The target is an MBL fold metallo-hydrolase from Bacillales, possibly a single domain of it. The site spans a run of strands and neighbouring loops and helices, mixing hydrophobic side chains with histidines and charged groups.

Target sequence: MPQLEFVQISRHIYKLTYKTVVGIPVKINTWYVLDGESVHIIDTGMKDYAHTQLNIAKSLGIPKSILLTHGHLDHINGAKYLRDNLNIPIYAHEVEAPFI

Starting minibinder, 82 residues: MKRLIERLLSSFSIAEAIDFVLDLFEAWAKRKFPSSNSSEIISEAKKALRSDFEENRDEFKRNGAPELFPRSGLKIRLREVD

Co-folded model of the target and the binder:
């Protein structure tokens, strides 16, 4: 885990950052919004990163939903991994949703 | 065809893309944070997210911020992914 950073950026929000260099620098951010015991996830990474996201979300509370802010294919596979393992819905804008 | 719209992302200003994502977050949060404190939680979250998105402007642009929406008359509508 040499390139993972997990920080609280506000009272209700944590951020997980994944950084790697494979040819070019790659940085992926995901956020976790707390409402009481409920945890809502903003964006996902690829499957390997999504495994870490699963553990983080469950440690913060009870995962309830996922919001995707953009629809890169690499990120979509991670979202489906989380949905299937957590049994929670994925939301996106109506224009993006059919492509996911 | 699914990713043609991502190639058009470079046409939007970063500020417009950030505004759109924050509006999408707000629409989602209002649906998911039904408590009496929800407006305060949402406001604090938007401020923190905006600050973070601005700090990561180059990454935000490079990683495909949403570009599927007309700049004028944009309507924020959430949909559950099938």

Every structure and outcome here is a computed view of the interface, never a laboratory measurement. Residues belong to the binder unless marked as the target's.

## Variant 1

I41 in helix 3 rests against target H12, and strand residue L78 against target Y91. Would I41Y with L78V be an upgrade for binding?

Result: No, a large predicted downgrade, with no reliable placement on the target. Tyrosine may be too bulky or valine too short.

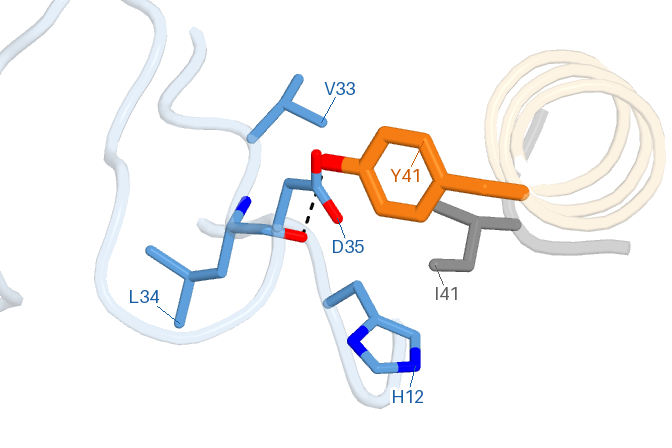
I41Y near target H12 and D35, with the old side chain gray, the new one orange and target residues blue. The close-ups each come from a single predicted structure, whose polar contacts are dashed; the text follows the consensus of the predictions, so the two can differ.

## Variant 2

K32 in helix 2 hydrogen-bonds to target Y91, I41 meets target H12, and F53 touches target W31. K32W, I41E and F53D would impair recognition. True?

Result: True, predicted recognition suffers badly and the pose is uncertain. Putting a charge beside the target's tryptophan is one plausible cost.

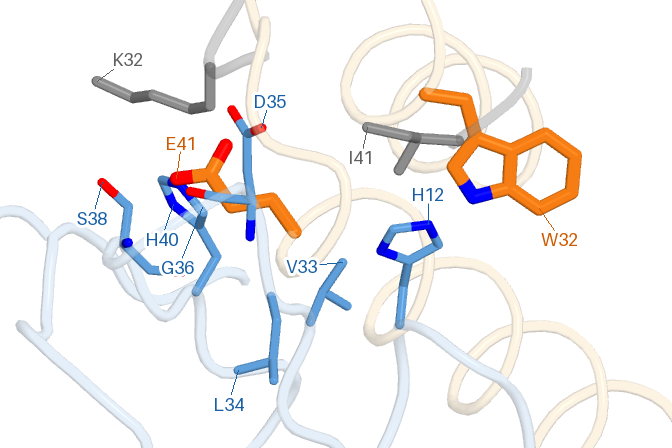
K32W and I41E near target H12, D35 and H40, overlaid on the earlier pose.

## Variant 3

L24 in helix 2 touches target L67 and H93, I41 meets target H12, and loop residue N63 hydrogen-bonds to target K27's backbone. Would you expect L24A, I41V and N63T to destabilise the complex?

Result: Yes, it is likely much less stable, and no dependable pose emerges. Alanine may leave a hydrophobic gap.

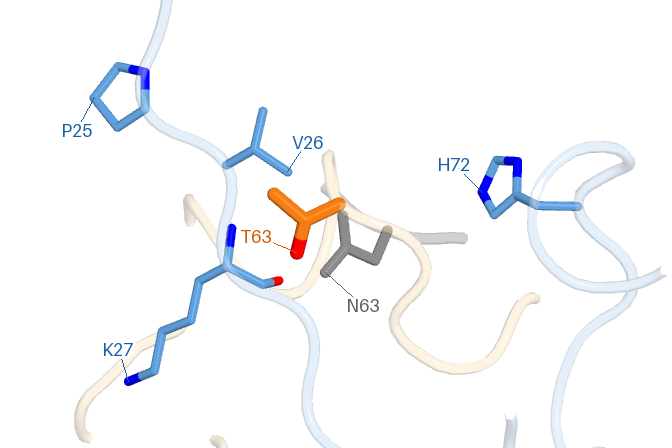
N63T near target K27 and H72, overlaid on the earlier pose.

## Variant 4

R77 and R79 pair backbones with target E94 and A92 respectively, and R77 also forms a salt bridge with that glutamate. Would R77L with R79I be an upgrade?

Result: No, a steep predicted downgrade, without a trustworthy pose. Removing positive charge beside the target's glutamate may be responsible.

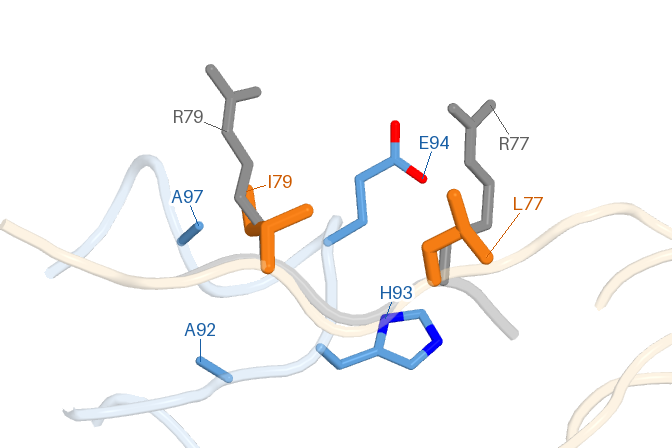
R77L and R79I beside target A92 and E94.

## Variant 5

E44 in helix 3 grazes target R11 and H12, while loop residue F69 has no lasting contact. E44P with F69L would impair recognition. True?

Result: True, predicted recognition falls sharply and placement is uncertain. The contacts explain little, but proline could disrupt the helix.

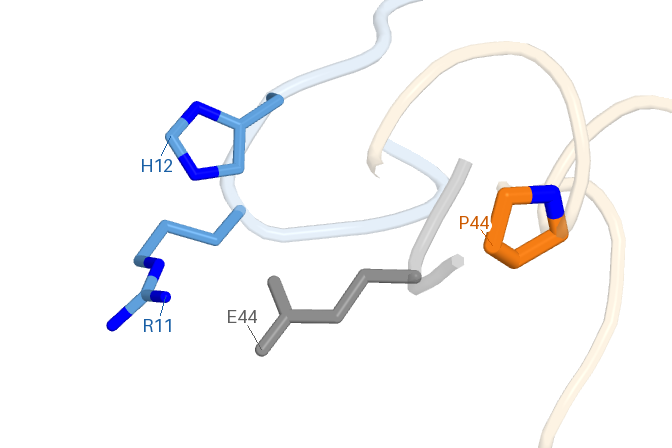
E44P near target R11 and H12, overlaid on the earlier pose.

## Variant 6

I41 and E44 sit by target H12, and loop residue L68 touches target E96. Would I41G, E44K and L68F destabilise the complex?

Result: Yes, it is likely destabilised, with no reliable pose. Glycine may loosen the helix, and lysine may repel target R11.

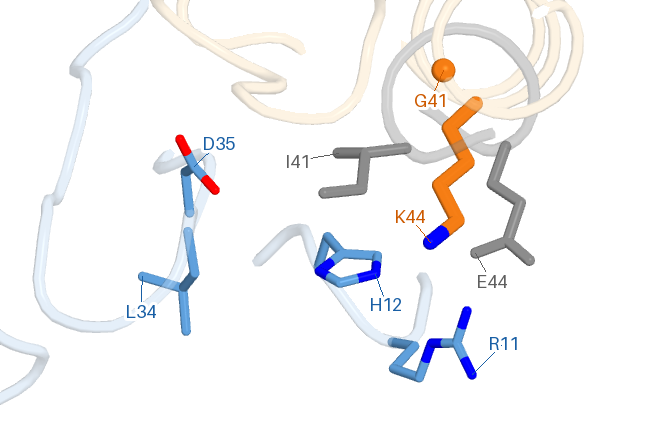
I41G and E44K near target R11 and H12, overlaid on the earlier pose.

## Variant 7

K32 touches target H40, S65 and Y91, while loop residue A65 has no regular partner. Suppose we swap in K32H and A65S. An upgrade?

Result: Yes, a predicted upgrade, and both enter the running best. H32 lies against target Y91 and makes a backbone hydrogen bond with target H40, while the new serine stays unengaged. A compact ring may suit this aromatic neighbourhood, though neither replacement is tested alone.

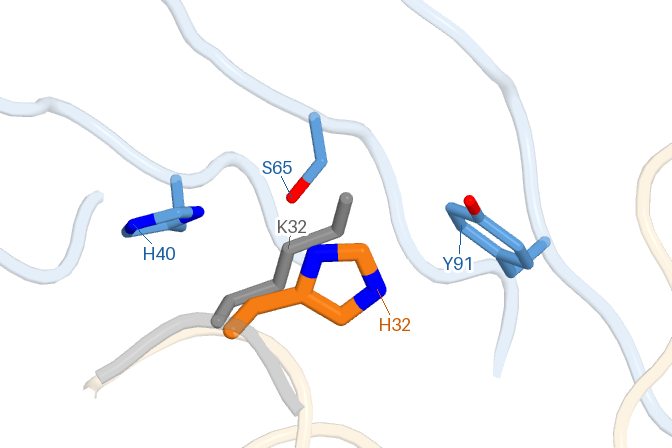
K32H among target H40, S65 and Y91.

## Variant 8

D52 in helix 3 touches target W31 and hydrogen-bonds to target N29. Loop residue K75 makes a backbone hydrogen bond with target H93. D52E with K75L would impair recognition. True?

Result: True, predicted recognition is impaired. E52 forms a salt bridge with target K15 but leaves target N29, and L75 keeps the backbone bond. Glutamate's extra reach may fit less well despite the charge pairing.

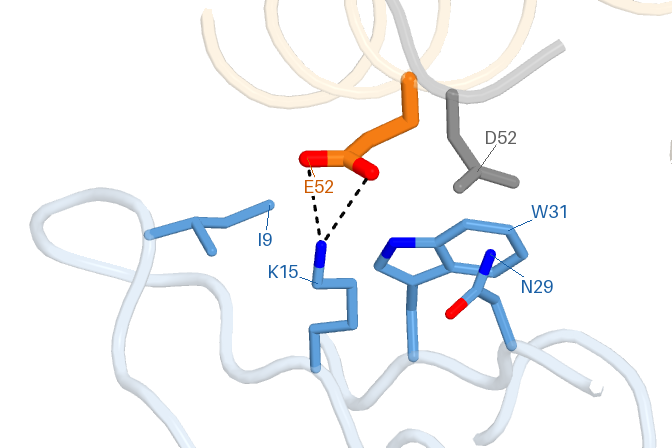
D52E among target K15, N29 and W31.

## Variant 9

E44 now hydrogen-bonds to target S10 and H12, while F60 in helix 4 lacks a steady partner. Would E44L and F60W destabilise the complex?

Result: Yes, it is likely far less stable, and the pose is unresolved. Leucine's side chain cannot supply those hydrogen bonds, which may contribute.

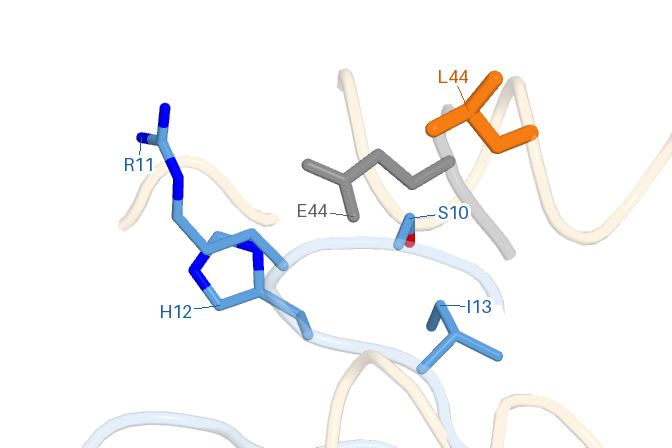
E44L near target S10 and H12, overlaid on the earlier pose.

## Variant 10

L49 in helix 3 touches target W31 and I42, and strand residue E80 lies against target P89 and Y91. Would L49I with E80A be an upgrade?

Result: No, a large predicted downgrade, with no convincing placement. Isoleucine's branching may fit poorly, or alanine may cover too little surface.

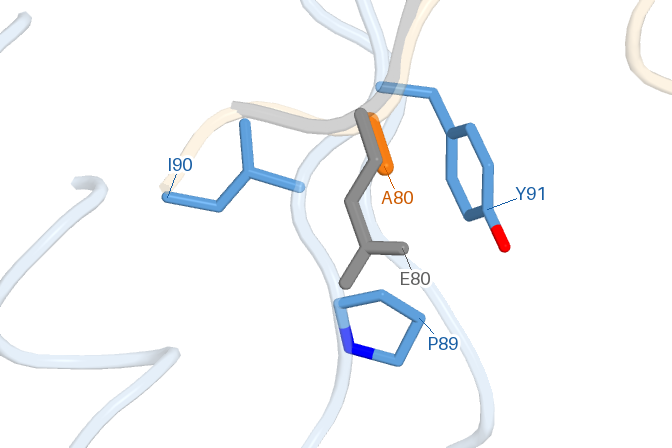
E80A beside target P89 and Y91.

## Variant 11

I41 touches target H12 and D35, E59 in helix 4 meets target K27 and H72, and R79 pairs with target A92. I41T, E59D and R79K would impair recognition. True?

Result: Not true; predicted recognition improves, and all three join the running best. T41 still meets target H12, D59 forms a salt bridge with target K27, and K79 preserves arginine's contacts. The bridge may help, as may threonine's polarity in polar surroundings.

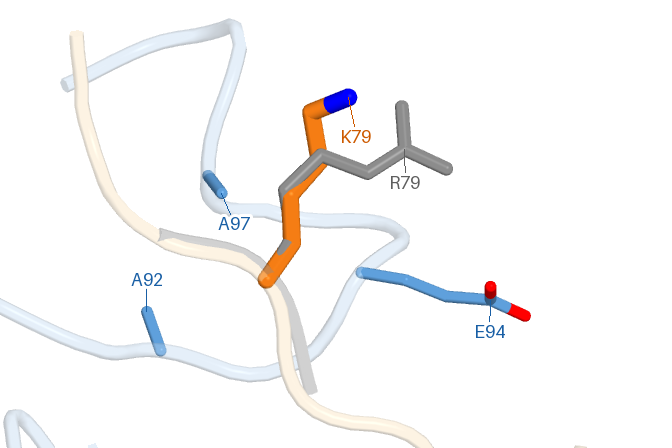
R79K beside target A92, E94 and A97.

## Variant 12

S10 in helix 1 has no steady contact, loop residue N56 brushes target K15, and E80 touches target P89 and Y91. Would S10E, N56H and E80R destabilise the complex?

Result: Yes, it is likely greatly destabilised, with placement in doubt. Again E80 is removed, though the contacts do not explain why it might matter so much.

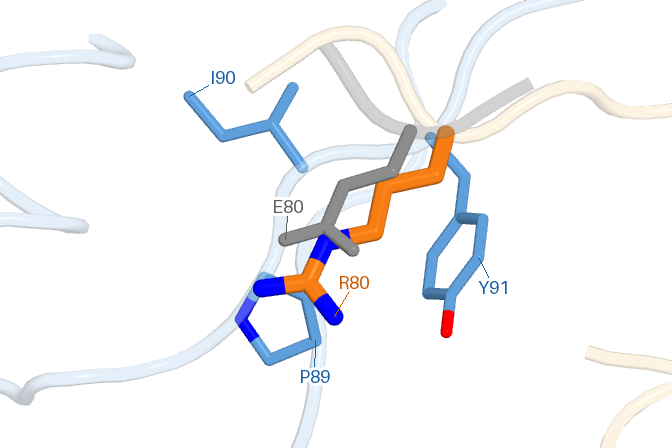
E80R beside target P89 and Y91.

## Variant 13

W28 in helix 2 covers target H40, I42, L67 and Y91 and hydrogen-bonds to target S65. In the loops, P34 skims target D35 and R77 pairs with target E94. Would W28F, P34S and R77K be an upgrade?

Result: Yes, a predicted upgrade, carried into the running best. F28 keeps most of the patch without the hydrogen bond, S34 makes a backbone bond with target D35, and K77 retains its pairing. The smaller ring may let the helix settle, since nearby F25 gains target V33 and L67.

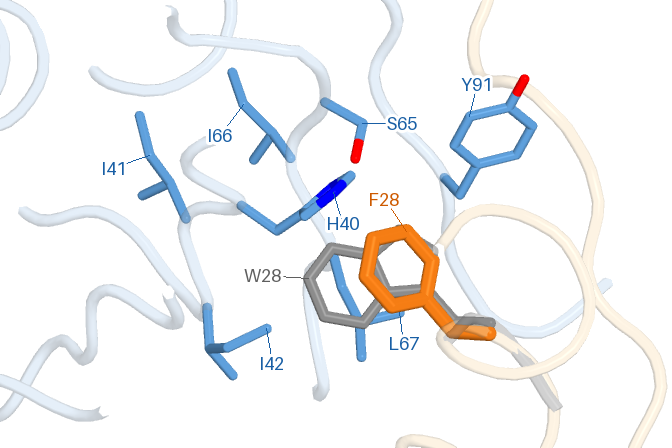
W28F among target H40, I42, S65, L67 and Y91.

## Variant 14

Loop residue F33 touches target V33, D35 and H40, L49 touches target W31, and N63 now lacks a partner. F33L, L49M and N63G would impair recognition. True?

Result: Not true; predicted recognition improves, giving a new running best. L33 keeps target D35 and H40, M49 reaches both target W31 and I42, and G63 stays unengaged. Flexible methionine may fill this hydrophobic patch better. Elsewhere, E55 gains a salt bridge with target K27.

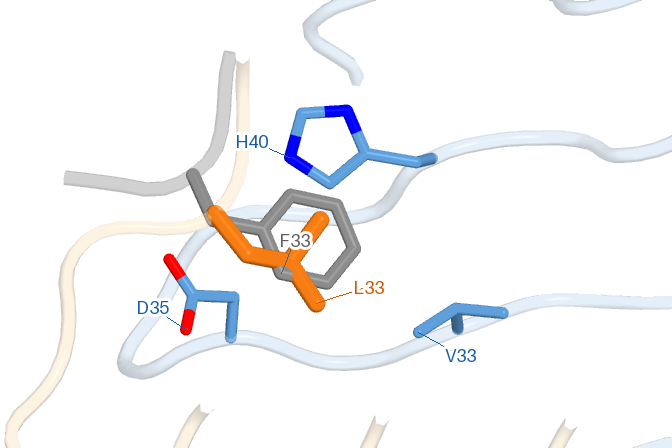
F33L near target V33, D35 and H40.

## Variant 15

L33 meets target D35 and H40, and F60 has no regular contact. D52 now forms a salt bridge with target K15 and hydrogen-bonds to target W31. Would L33F, D52T and F60L destabilise the complex?

Result: Yes, it is likely destabilised. F33 regains target V33 and L60 reaches target H70, but T52 offers target K15 a hydrogen bond without a charge. Losing that salt bridge, along with E55's, may outweigh the gains.

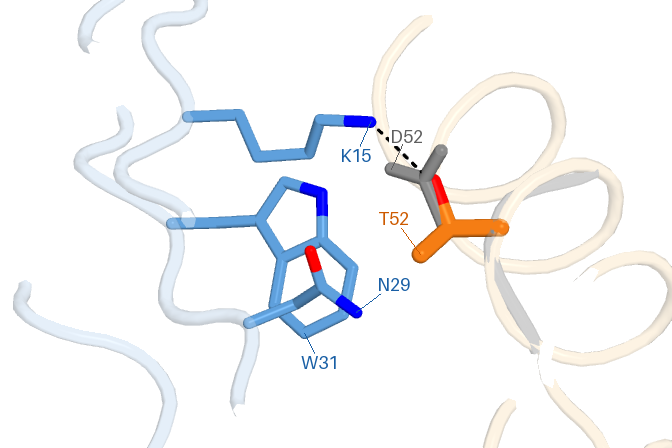
D52T among target K15, N29 and W31.

## Variant 16

F28 covers the patch around target L67, M49 spans target W31 and I42, and D52 engages target K15 and W31. Would F28W, M49L and D52S be an upgrade?

Result: No, a large predicted downgrade. W28 loses target S65, L49 loses target I42, and S52 keeps only target W31. Thinner hydrophobic contact and the missing salt bridge probably add up.

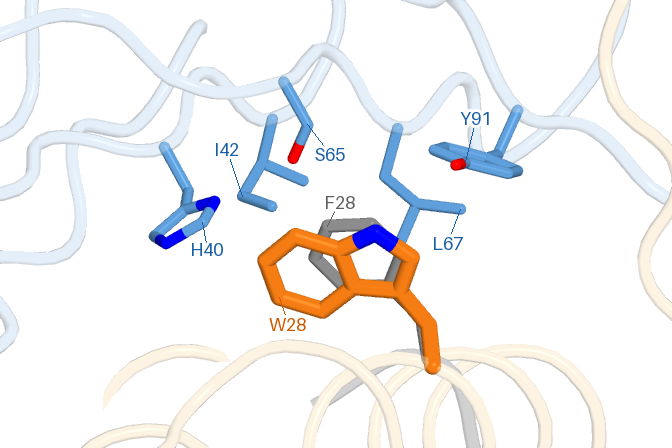
F28W among target H40, I42, S65, L67 and Y91.

## Variant 17

H32 and E80 both touch target Y91. V81, near the chain's end, pairs backbones with target I90 and nestles against target A97 and I100. H32A, E80I and V81W would impair recognition. True?

Result: True, predicted recognition is severely impaired, and no pose is dependable. Tryptophan may overfill the valine's niche, though the other replacements could also hurt.

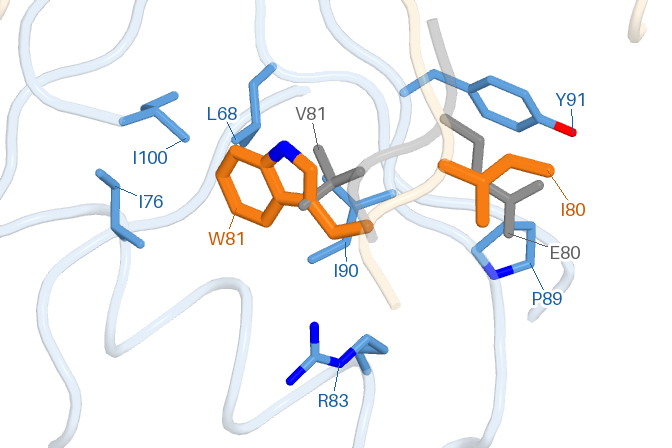
V81W and E80I near target P89, I90, Y91 and I100.

## Variant 18

I14 in helix 2 has no steady contact, H32 touches target Y91, and T41 touches target H12. Would I14H, H32N and T41V destabilise the complex?

Result: No, stability likely stays about the same, and the running best stands. N32 and V41 keep those partners, while H14 remains unengaged. Modest side chains seem acceptable here, so I41V alone probably does not explain variant 3.

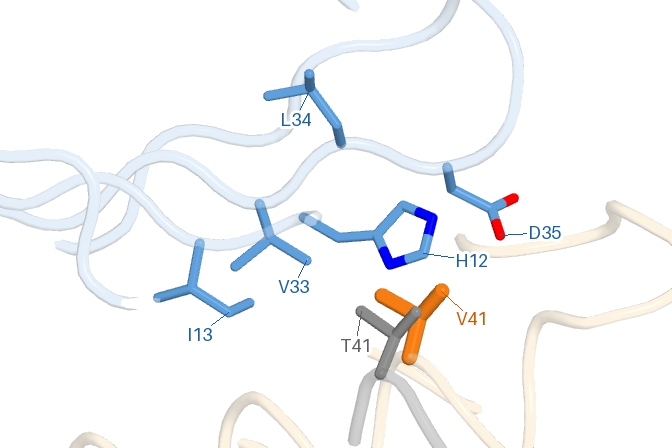
T41V near target H12, I13 and D35.

## Variant 19

M49 lies against target W31 and I42, and K77 pairs with target E94. Would M49D with K77N be an upgrade?

Result: No, a large predicted downgrade, without a credible pose. Aspartate would bring charge into a hydrophobic patch, while asparagine removes a favourable charge near the target's glutamate.

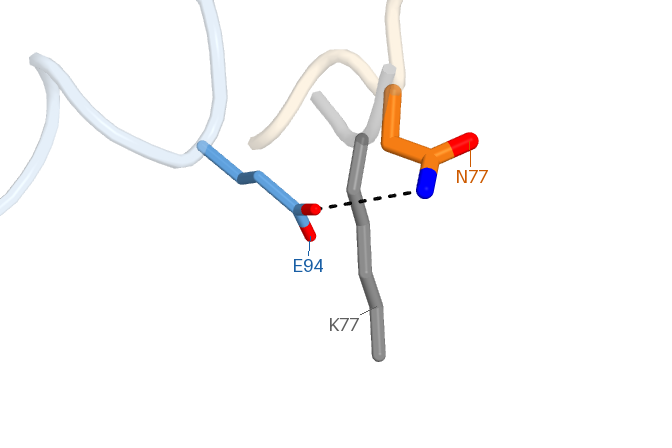
K77N beside target E94.

## What the target wants

The overall best is variant 14, which also carries the replacements from variants 7, 11 and 13. It is predicted to bind far better than the start, with a confidently modelled interface.

Final sequence: MKRLIERLLSSFSIAEAIDFVLDLFEAFAKRHLSSSNSSETISEAKKAMRSDFEENRDDFKRGGSPELFPRSGLKIKLKEVD

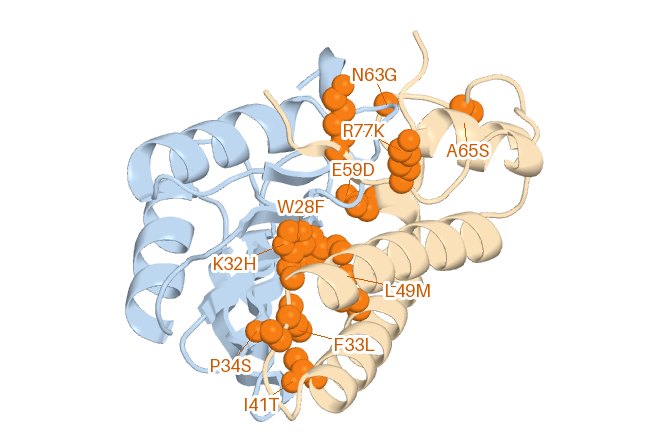
The final complex, with the target pale blue, the binder pale orange and side chains that differ from the start as orange spheres.

Replacements always came in groups, so individual preferences are inferences. The predictions favor hydrophobic side chains on the target's strands: F25 and F28 over target I42 and L67, M49 against target W31 and I42, and F53 beside that tryptophan. Around them they favor leucine at 33, a modest histidine or asparagine at 32, and threonine or valine at 41.

Among polar contacts, they favor aspartate at 52 facing target K15 and glutamate at 44 near target S10. At the binder's far end, they favor backbone pairing with target I90, A92 and E94, with positive side chains at 77 and 79, glutamate at 80 and a compact valine at 81.

The predictions argue against charge at 49 or 53, proline or glycine in helix 3, large aromatics at 32, 41 or 81, and trading away D52, E44 or E80.